A binder at this site on phytanoyl-CoA dioxygenase from Balneolaceae had a mixed surface to satisfy. Aromatic and aliphatic side chains lay among glutamines, histidines and carboxylates, so covering the greasy patches risked burying polar groups without partners.

Target sequence: MNDSIDLLNEEYSITDSDINFYKKNGFIKLKNVLDKATLDYFNNEITKVVTEQNPLLKKPIEERNTFEQAFIQIGNLWKTNAIIKELVLSKRLGKIASDLMQVDGVRLYHDQALYKEPSKKIKNITPWHADQFYWPLDTENTITAWIPLQKTTPDMGPLAFSMESHKHDFGRSLEISDESEAKIQKSLSEANLELVDEGFDIGEISFHGGWTFHRASANTSDKVRAVMTVIYMEDGVKVSEFTNSAHPLDRDAFLPGLNPGDAAATDLNPLIFKR

Starting minibinder, 63 residues: VRELFRDPRFAHAVFPMSLFFKASMEELEEIIEEIVEEHGFDTEDQEDKDKILRLLAERLENR

This is the structural model for those sequences.
Amino acid sequence: MNDSIDLLNEEYSITDSDINFYKKNGFIKLKNVLDKATLDYFNNEITKVVTEQNPLLKKPIEERNTFEQAFIQIGNLWKTNAIIKELVLSKRLGKIASDLMQVDGVRLYHDQALYKEPSKKIKNITPWHADQFYWPLDTENTITAWIPLQKTTPDMGPLAFSMESHKHDFGRSLEISDESEAKIQKSLSEANLELVDEGFDIGEISFHGGWTFHRASANTSDKVRAVMTVIYMEDGVKVSEFTNSAHPLDRDAFLPGLNPGDAAATDLNPLIFKR
Amino acid sequence: VRELFRDPRFAHAVFPMSLFFKASMEELEEIIEEIVEEHGFDTEDQEDKDKILRLLAERLENR
């Protein structure tokens, strides 16, 4: 795997067209960021960790409820796994994040593995949301690398994006509910924003801003949809004032010991890339 | 209940329930507090944390 680790620290070229697309639309899907061999290597290791460390999966499969079978998330994998750390702290991915946001450097906010198991039940839909609602970060400059660990067909529940949705307050202050989901969907439809809901080729990665509204349909395939995510923030950002109940909880989990106004840079938030 | 979120593994298990069940974080905190009080769970004990997560998911599924 030396070649795969070498790739993680090699530059991926970001063009002016890529930057303009990202700034206009709030996301971009980039082809051939990684290759199959690299993804297979990390898929194997991440899946092992997810299986061993997810507290909801510790009981036998037949005793797991629908949520436990259909929706697996675990984060900060890089802290306890040296192999996964190489992916999460990748200079290649960090430079992409920095180039798209047009900032001098990026720090890790956190990582997260997101597994969506096959379900014929509609309950594993990920409703419309923008991630930044949850994050007590005093910046618009956050970006998430969404890294499918396999080719992801449309029936596997790939991430879908509303183009330009980051430019408008379609419900930035709304906590998720049936009412807020309906409001966000109505606002997106009224603005006539284009939906991008496509599969991902092997090695294709999306990057989306923290205020970009996105969703995912249910996984109706017969395969697990395994994804690794890395969330970047601009280096030098501060903890924001807390304006909702998620903010102090997110601070406790990912910015431990910090208060509003402090620089968002703990041992959990290393500098990944700096020009 | 906030002390539970200092454990990132607990936090990563709870945060996605907000989206999956379309429940606010305030609602999730309230249910967790009820579970802890009803069962006398120790918020620093890992086995108790796992039980809290299972009961939380069950209550949300059945609401």
């Amino acid at each position: 795997m030396n070649d795969s680790i070498d790739l993680l620290n090699e530059e991926y070229s970001i063009t002016d067209s890529d930057i303009n697309f990202y700034k206009k639309n709030g996301f971009i899907k980039l082809k051939n960021v990684l290759d199959k061999a690299t993804l297979d290597y990390f898929n194997n290791e991440i899946t092992k960790v997810v299986t061993e460390q997810n507290p909801l999966l510790k009981k036998p499969i037949e005793e797991r409820n629908t949520f436990e079978q259909a929706f697996i998330q675990i984060g900060n994998l890089w802290k306890t796994n040296a192999i996964i750390k190489e992916l999460v702290l990748s200079k290649r991915l960090g430079k992409i994040a920095s180039d798209l946001m047009q900032v001098d450097g990026v720090r890790l906010y956190h990582d997260q593995a997101l597994y969506k198991e096959p379900s014929k039940k509609i309950k594993n839909i990920t409703p419309w949301h923008a991630d930044q609602f949850y994050w007590p970060l005093d910046t618009e400059n956050t970006i998430t690398a969404w890294i499918p660990l396999q080719k992801t067909t449309p029936d596997m529940g790939p991430l879908a994006f509303s183009m330009e949705s980051h430019k408008h307050d379609f419900g930035r202050s709304l906590e998720i509910s049936d009412e807020s989901e309906a409001k966000i969907q109505k606002s997106l439809s009224e603005a006539n924003l284009e939906l991008v809901d496509e599969g991902f080729d092997i090695g294709e990665i999306s990057f989306h801003g923290g205020w970009t509204f996105h969703r995912a349909s249910a996984n109706t395939s017969d395969k697990v949809r395994a994804v690794m995510t890395v969330i970047y923030m601009e280096d030098g950002v501060k903890v924001s004032e807390f304006t909702n109940s998620a903010h102090p909880l997110d601070r406790d989990a990912f910015l431990p010991g910090l208060n509003p106004g402090d620089a968002a840079a703990t041992d959990l938030n290393p500098l990944i890339f700096k020009r | 209940v906030r002390e539970l979120f200092r454990d990132p593994r607990f936090a990563h298990a709870v945060f996605p329930m907000s989206l999956f069940f379309k429940a606010s974080m305030e609602e999730l905190e309230e249910i967790i507090e009820e579970i802890v009080e009803e069962h006398g769970f120790d918020t620093e004990d890992q086995e108790d944390k796992d039980k809290i997560l299972r009961l939380l998911a069950e209550r949300l599924e059945n609401r």

Every structure and outcome here was predicted by computation, and none was measured. At each step, a script mutated the incumbent, the best design so far. Target residues are labelled as such, and all others are the binder's.

## Step 1: R6Y

R6Y, in helix 1, was computed to be strongly unfavorable. The arginine had only grazed target D252, yet the mutant could not be placed reliably. Losing a positive charge near that acid may have mattered, but so slight a contact explained little.

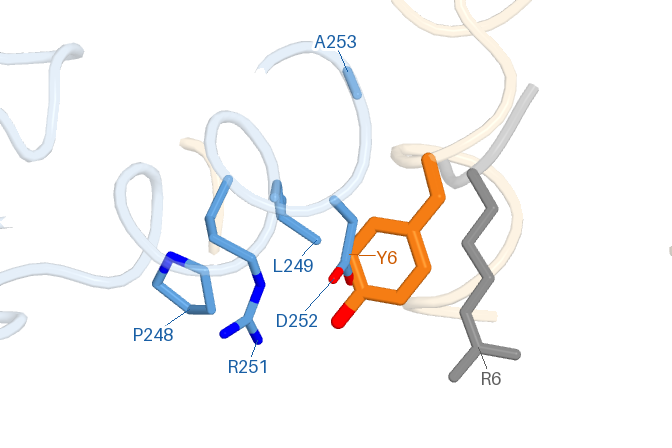
R6Y overlaid on the earlier pose near target R251 and D252, with the old side chain gray, the new one orange and target residues blue. The close-ups each come from a single predicted structure, whose polar contacts are dashed; a bond that most other predictions lack is treated as absent in the text.

## Step 2: A23V

The loop mutation A23V was predicted to stabilize the complex greatly, and the mutant became the incumbent. Like alanine, valine only brushed target I176. Elsewhere, H12 gained hydrogen bonds with target Q73 and D111, and L19 met target P127, while S18 and K22 lost contacts. The branched side chain may have acted indirectly, restricting the loop and reseating helix 2.

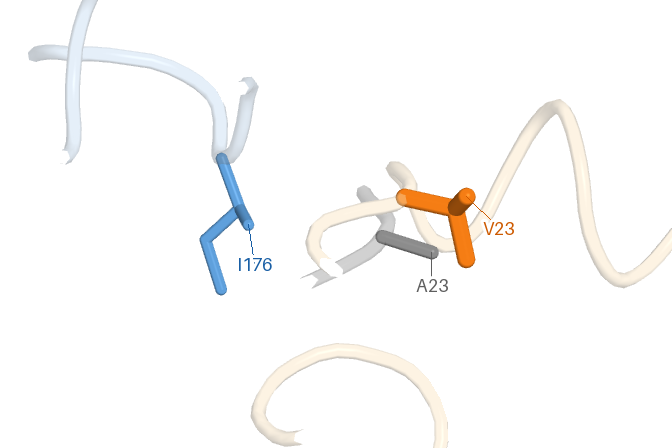
A23V beside target I176.

## Step 3: P8V+H12L+F15E

P8V+H12L+F15E, in helix 2, was expected to reduce affinity sharply. No dependable binding mode emerged. Leucine could not reproduce the side-chain hydrogen bonds of H12 to target D111 and Q112, and glutamate would have faced target D250, but no mutation could be blamed individually.

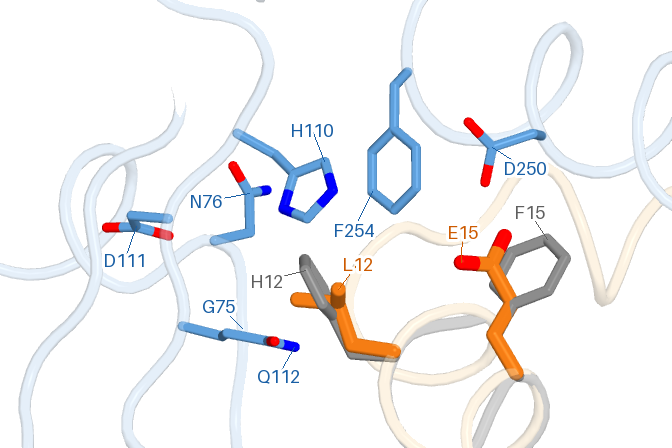
H12L+F15E overlaid on the earlier pose near target H110, Q112 and D250.

## Step 4: F15Y+K22L+M25I

F15Y+K22L+M25I was computed to be unfavorable. Y15 hydrogen-bonded to target D250 but left target L249, and the loop's L22 lay against target D178 and E181. In helix 3, I25 lacked methionine's backbone hydrogen bond to target S245. That loss, or leucine among acids, may have outweighed the new bonds.

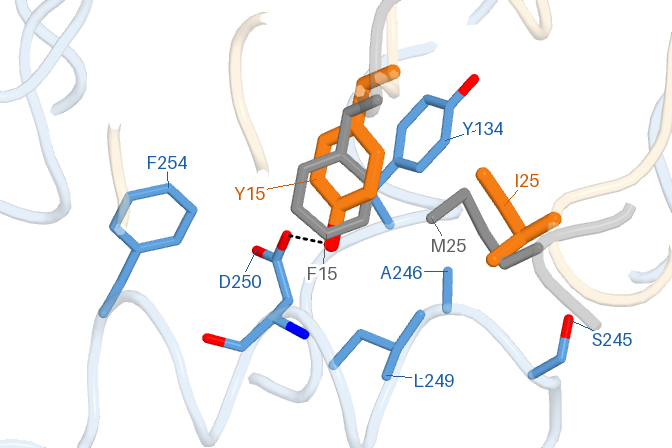
F15Y+M25I with target Y134, S245, L249 and D250.

## Step 5: L19A

For L19A, in helix 2, the prediction was a large destabilization. Leucine had rested against target P127 and H129, whereas alanine kept no consistent contact, and H12 lost its backbone bond to target Q73. This patch apparently needed the longer hydrophobic side chain.

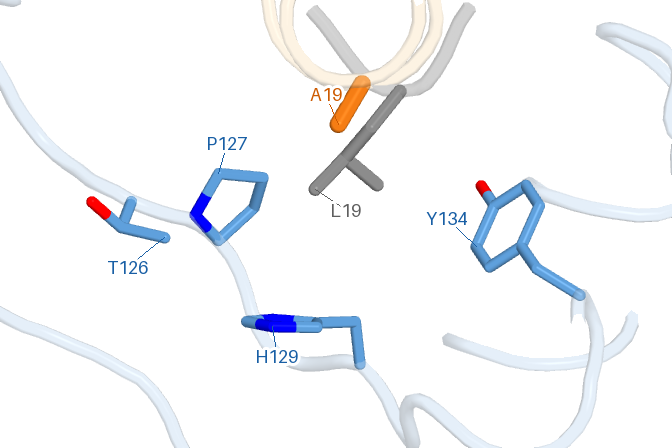
L19A near target P127 and H129.

## Step 6: F15V+F21Y+E29P

F15V+F21Y+E29P was expected to leave affinity about unchanged and was not kept. In helix 2, V15 traded target L249 and D250 for target Y134, and Y21 added a hydrogen bond to the backbone of target F67. In helix 3, P29 drew back from target L249, and E26 lost its bond to target S245. Gains and losses perhaps cancelled.

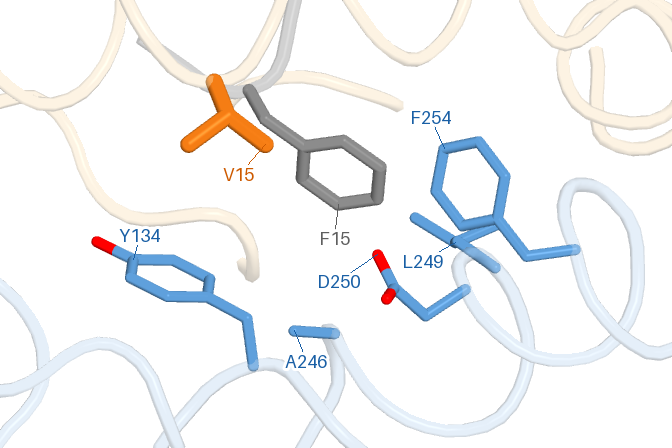
F15V among target Y134, L249 and D250.

## Step 7: R2H

R2H, in helix 1, was predicted to destabilize the complex. Histidine kept the contact with target L249 and added a hydrogen bond to target D252, while H12 lost its backbone bond to target Q73. The new bond may not have repaid the loss of arginine's charge.

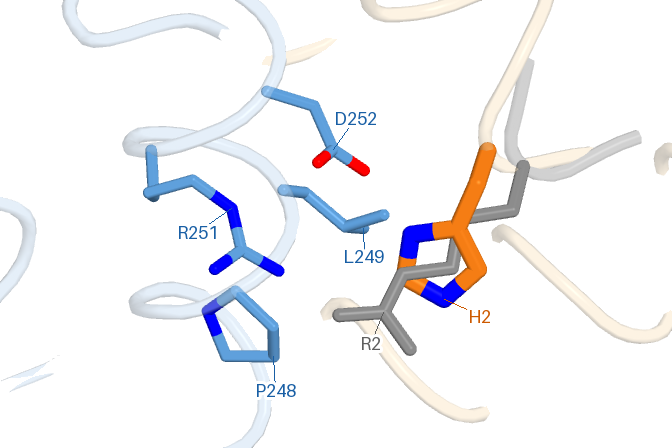
R2H beside target L249 and D252.

## Step 8: P8L+H12N+P16R

A steep reduction in affinity was expected from P8L+H12N+P16R. Position 8 moved from target N76 and F254 to target I176, and N12 bonded only to target Q73. Proline 16 had touched target F67, F71 and Q73, but arginine instead paired with target D250. Such different partners suggested a displaced helix 2.

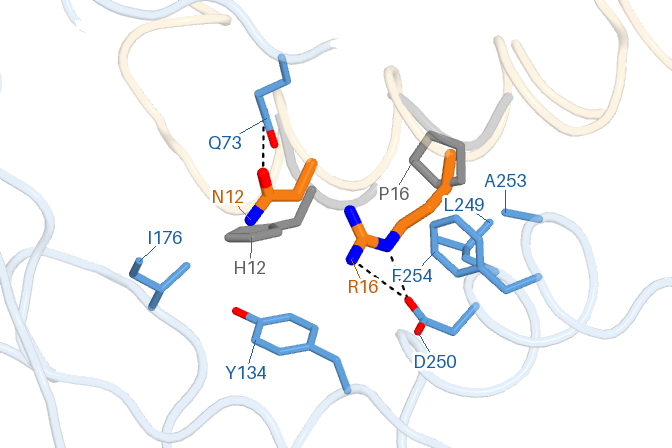
H12N+P16R near target Q73 and D250, with the old binder overlaid on the new pose.

## Step 9: S24H

S24H, in the loop, was computed to be unfavorable. Serine had made only glancing contacts, whereas histidine lay against target E175 and hydrogen-bonded to it. L19 and K22 also gained contacts, so the interface did not explain this result.

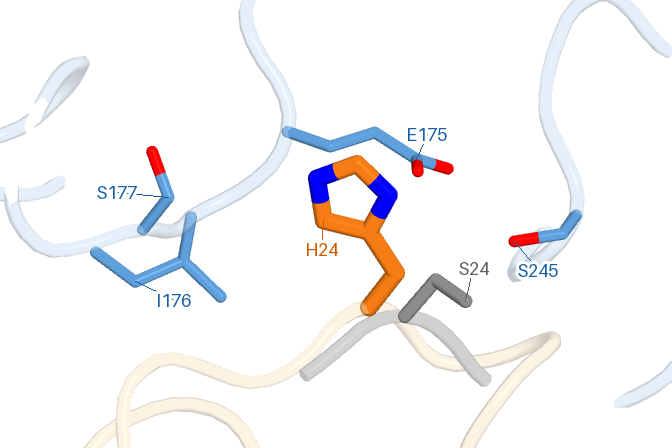
S24H beside target E175 and I176.

## Step 10: A11F

Expected affinity fell with A11F, in helix 2. Alanine had skimmed target A253 and F254, and the ring covered both along with target L249 and D250. However, F5 and H12 lost backbone hydrogen bonds and F15 left target L249, suggesting that the added bulk crowded its neighbours.

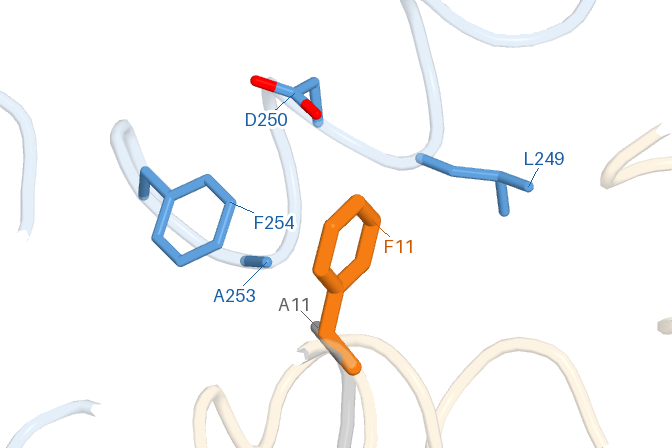
A11F against target L249, D250, A253 and F254.

## Step 11: R2D

R2D was predicted to be destabilizing. Aspartate gave up arginine's contact with target L249 and put a negative charge near target D252. Together with R2H, this suggested a preference for a long, positive side chain here.

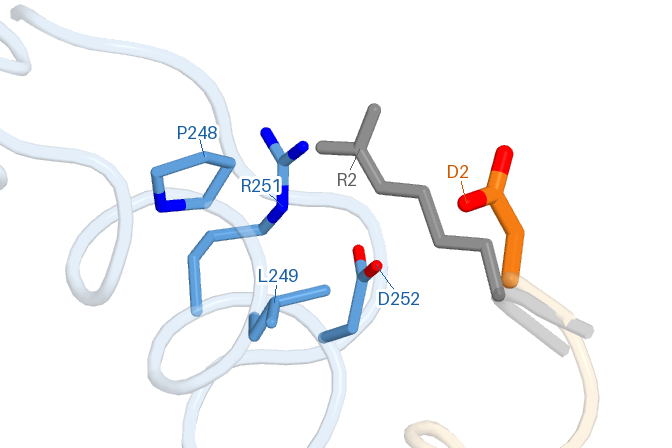
R2D near target L249 and D252.

## Step 12: M17K+K22Q+E58R

M17K+K22Q+E58R was computed to be highly unfavorable. The mutant found no convincing placement. M17 had leaned on target F67, while K22 and helix 4's E58 had been peripheral. A charge beside that ring was a plausible cost, though it was not tested alone.

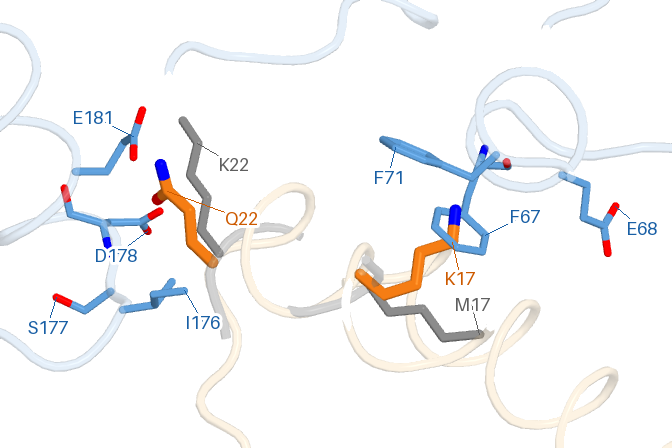
M17K+K22Q overlaid on the earlier pose near target F67, D178 and E181.

## Step 13: M25L

M25L was predicted to destabilize the complex severely. Leucine still touched target A246 and L249, but positions 25 and 26 both lost their backbone hydrogen bonds to target S245. Isoleucine had also lost the bond at 25, so unbranched methionine may have let the start of helix 3 approach more closely.

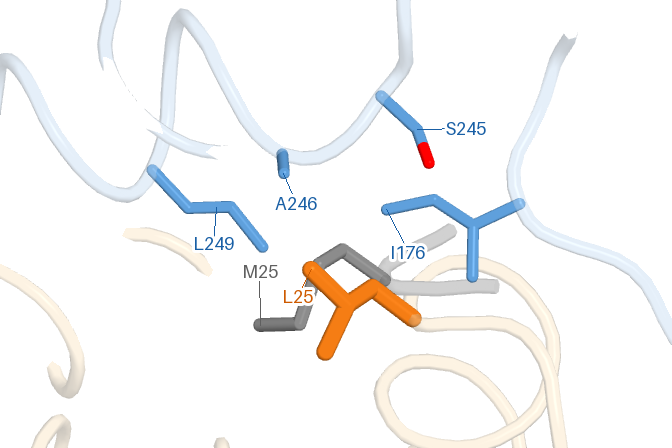
M25L with target S245, A246 and L249.

## Step 14: K22E

K22E was expected to reduce affinity greatly. Lysine had hovered near target S177, D178 and E181, and glutamate only grazed target D178. H12 also lost its bond to target D111. Repulsion from the acidic patch was a likely cause, since charges interact without close packing.

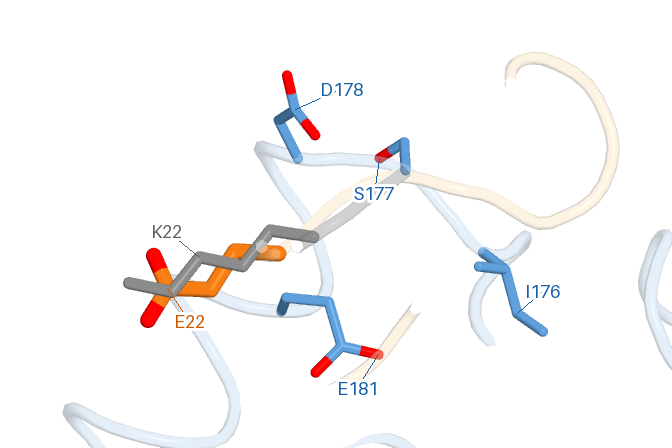
K22E near target D178 and E181.

## Step 15: P16M

P16M was computed to be favorable and was carried forward. Methionine kept proline's contacts with target F67, F71 and Q73 and extended to target L114. S18 regained its hydrogen bond to target Y134, although H12 lost one to target Q73. A flexible hydrophobic chain probably filled this space better, and removing proline may have relaxed helix 2.

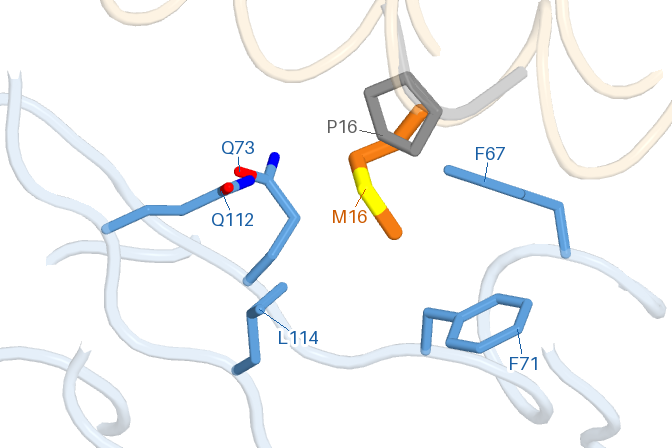
P16M among target F67, F71, Q73 and L114.

## Step 16: H12T+F15R+E26K

H12T+F15R+E26K was expected to enhance affinity and gave a new incumbent. Where phenylalanine had merely touched target D250, R15 formed a salt bridge, and it also hydrogen-bonded to target H110. T12 gave up histidine's contacts with target G75, H110 and D111 but bonded to target Q73. K26 kept the backbone bond to target S245. The smaller threonine may have made room for arginine, but no contribution was isolated.

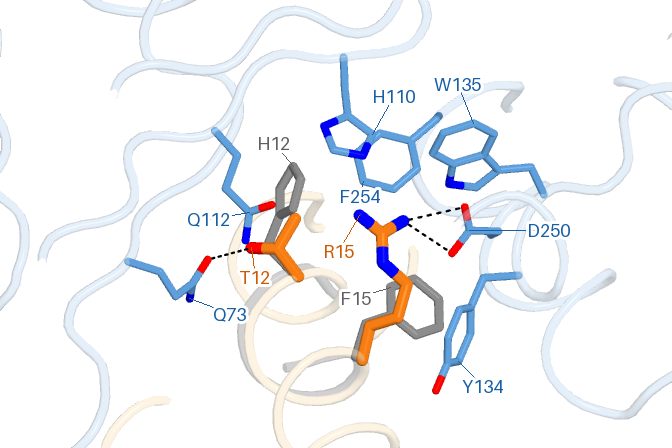
H12T+F15R with target Q73, H110, Y134 and D250.

## Step 17: E29L+Q46P+R54E

Predicted stability was essentially unchanged by E29L+Q46P+R54E, and the incumbent stayed. L29 gained firmer contact with target L249, while position 46 in helix 4 remained off the interface. E54 replaced a like-charge approach to target K59 with a salt bridge but sat near target E68, perhaps exchanging one repulsion for another.

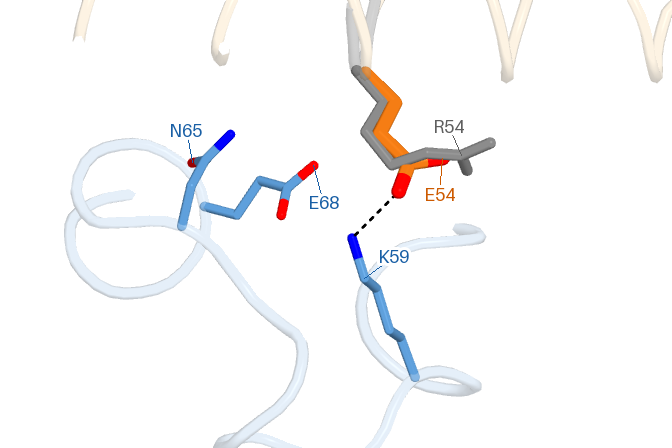
R54E near target K59, N65 and E68.

## The resulting design

The best design came from step 16 and carried H12T+F15R+P16M+A23V+E26K. It was computed to be far more favorable than the start, with a confidently modelled interface.

Final sequence: VRELFRDPRFATAVRMMSLFFKVSMKELEEIIEEIVEEHGFDTEDQEDKDKILRLLAERLENR

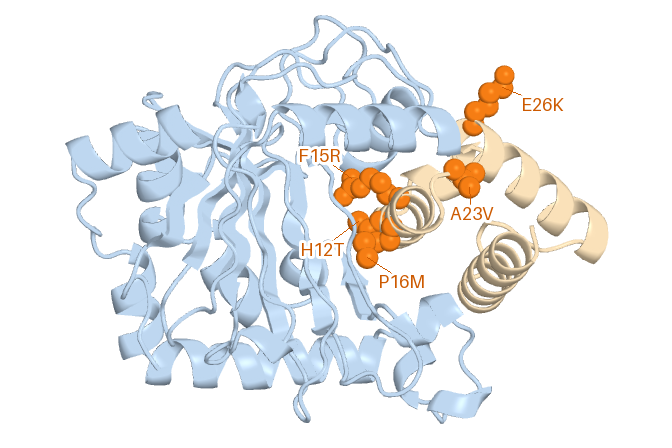
The final complex, with the target pale blue, the binder pale orange and mutated side chains as orange spheres.

The predictions favored an interface carried by helix 2, with hydrophobic M16, M17, F20 and F21 around target F67, and L19 reaching target P127 and H129. Polar groups had polar partners: R9 for target Q53 and T80, and, introduced together, small T12 for target Q73 and positive R15 for target H110 and D250. Around this core, the models preferred arginine at 2, a positive charge at 22, valine at 23 and methionine at 25, where the backbone bonded to target S245.

They disfavored acids at 2 or 22, a shortened side chain at 19, branching at 25, and rings at 6, 11 or 24, even where a ring added contacts.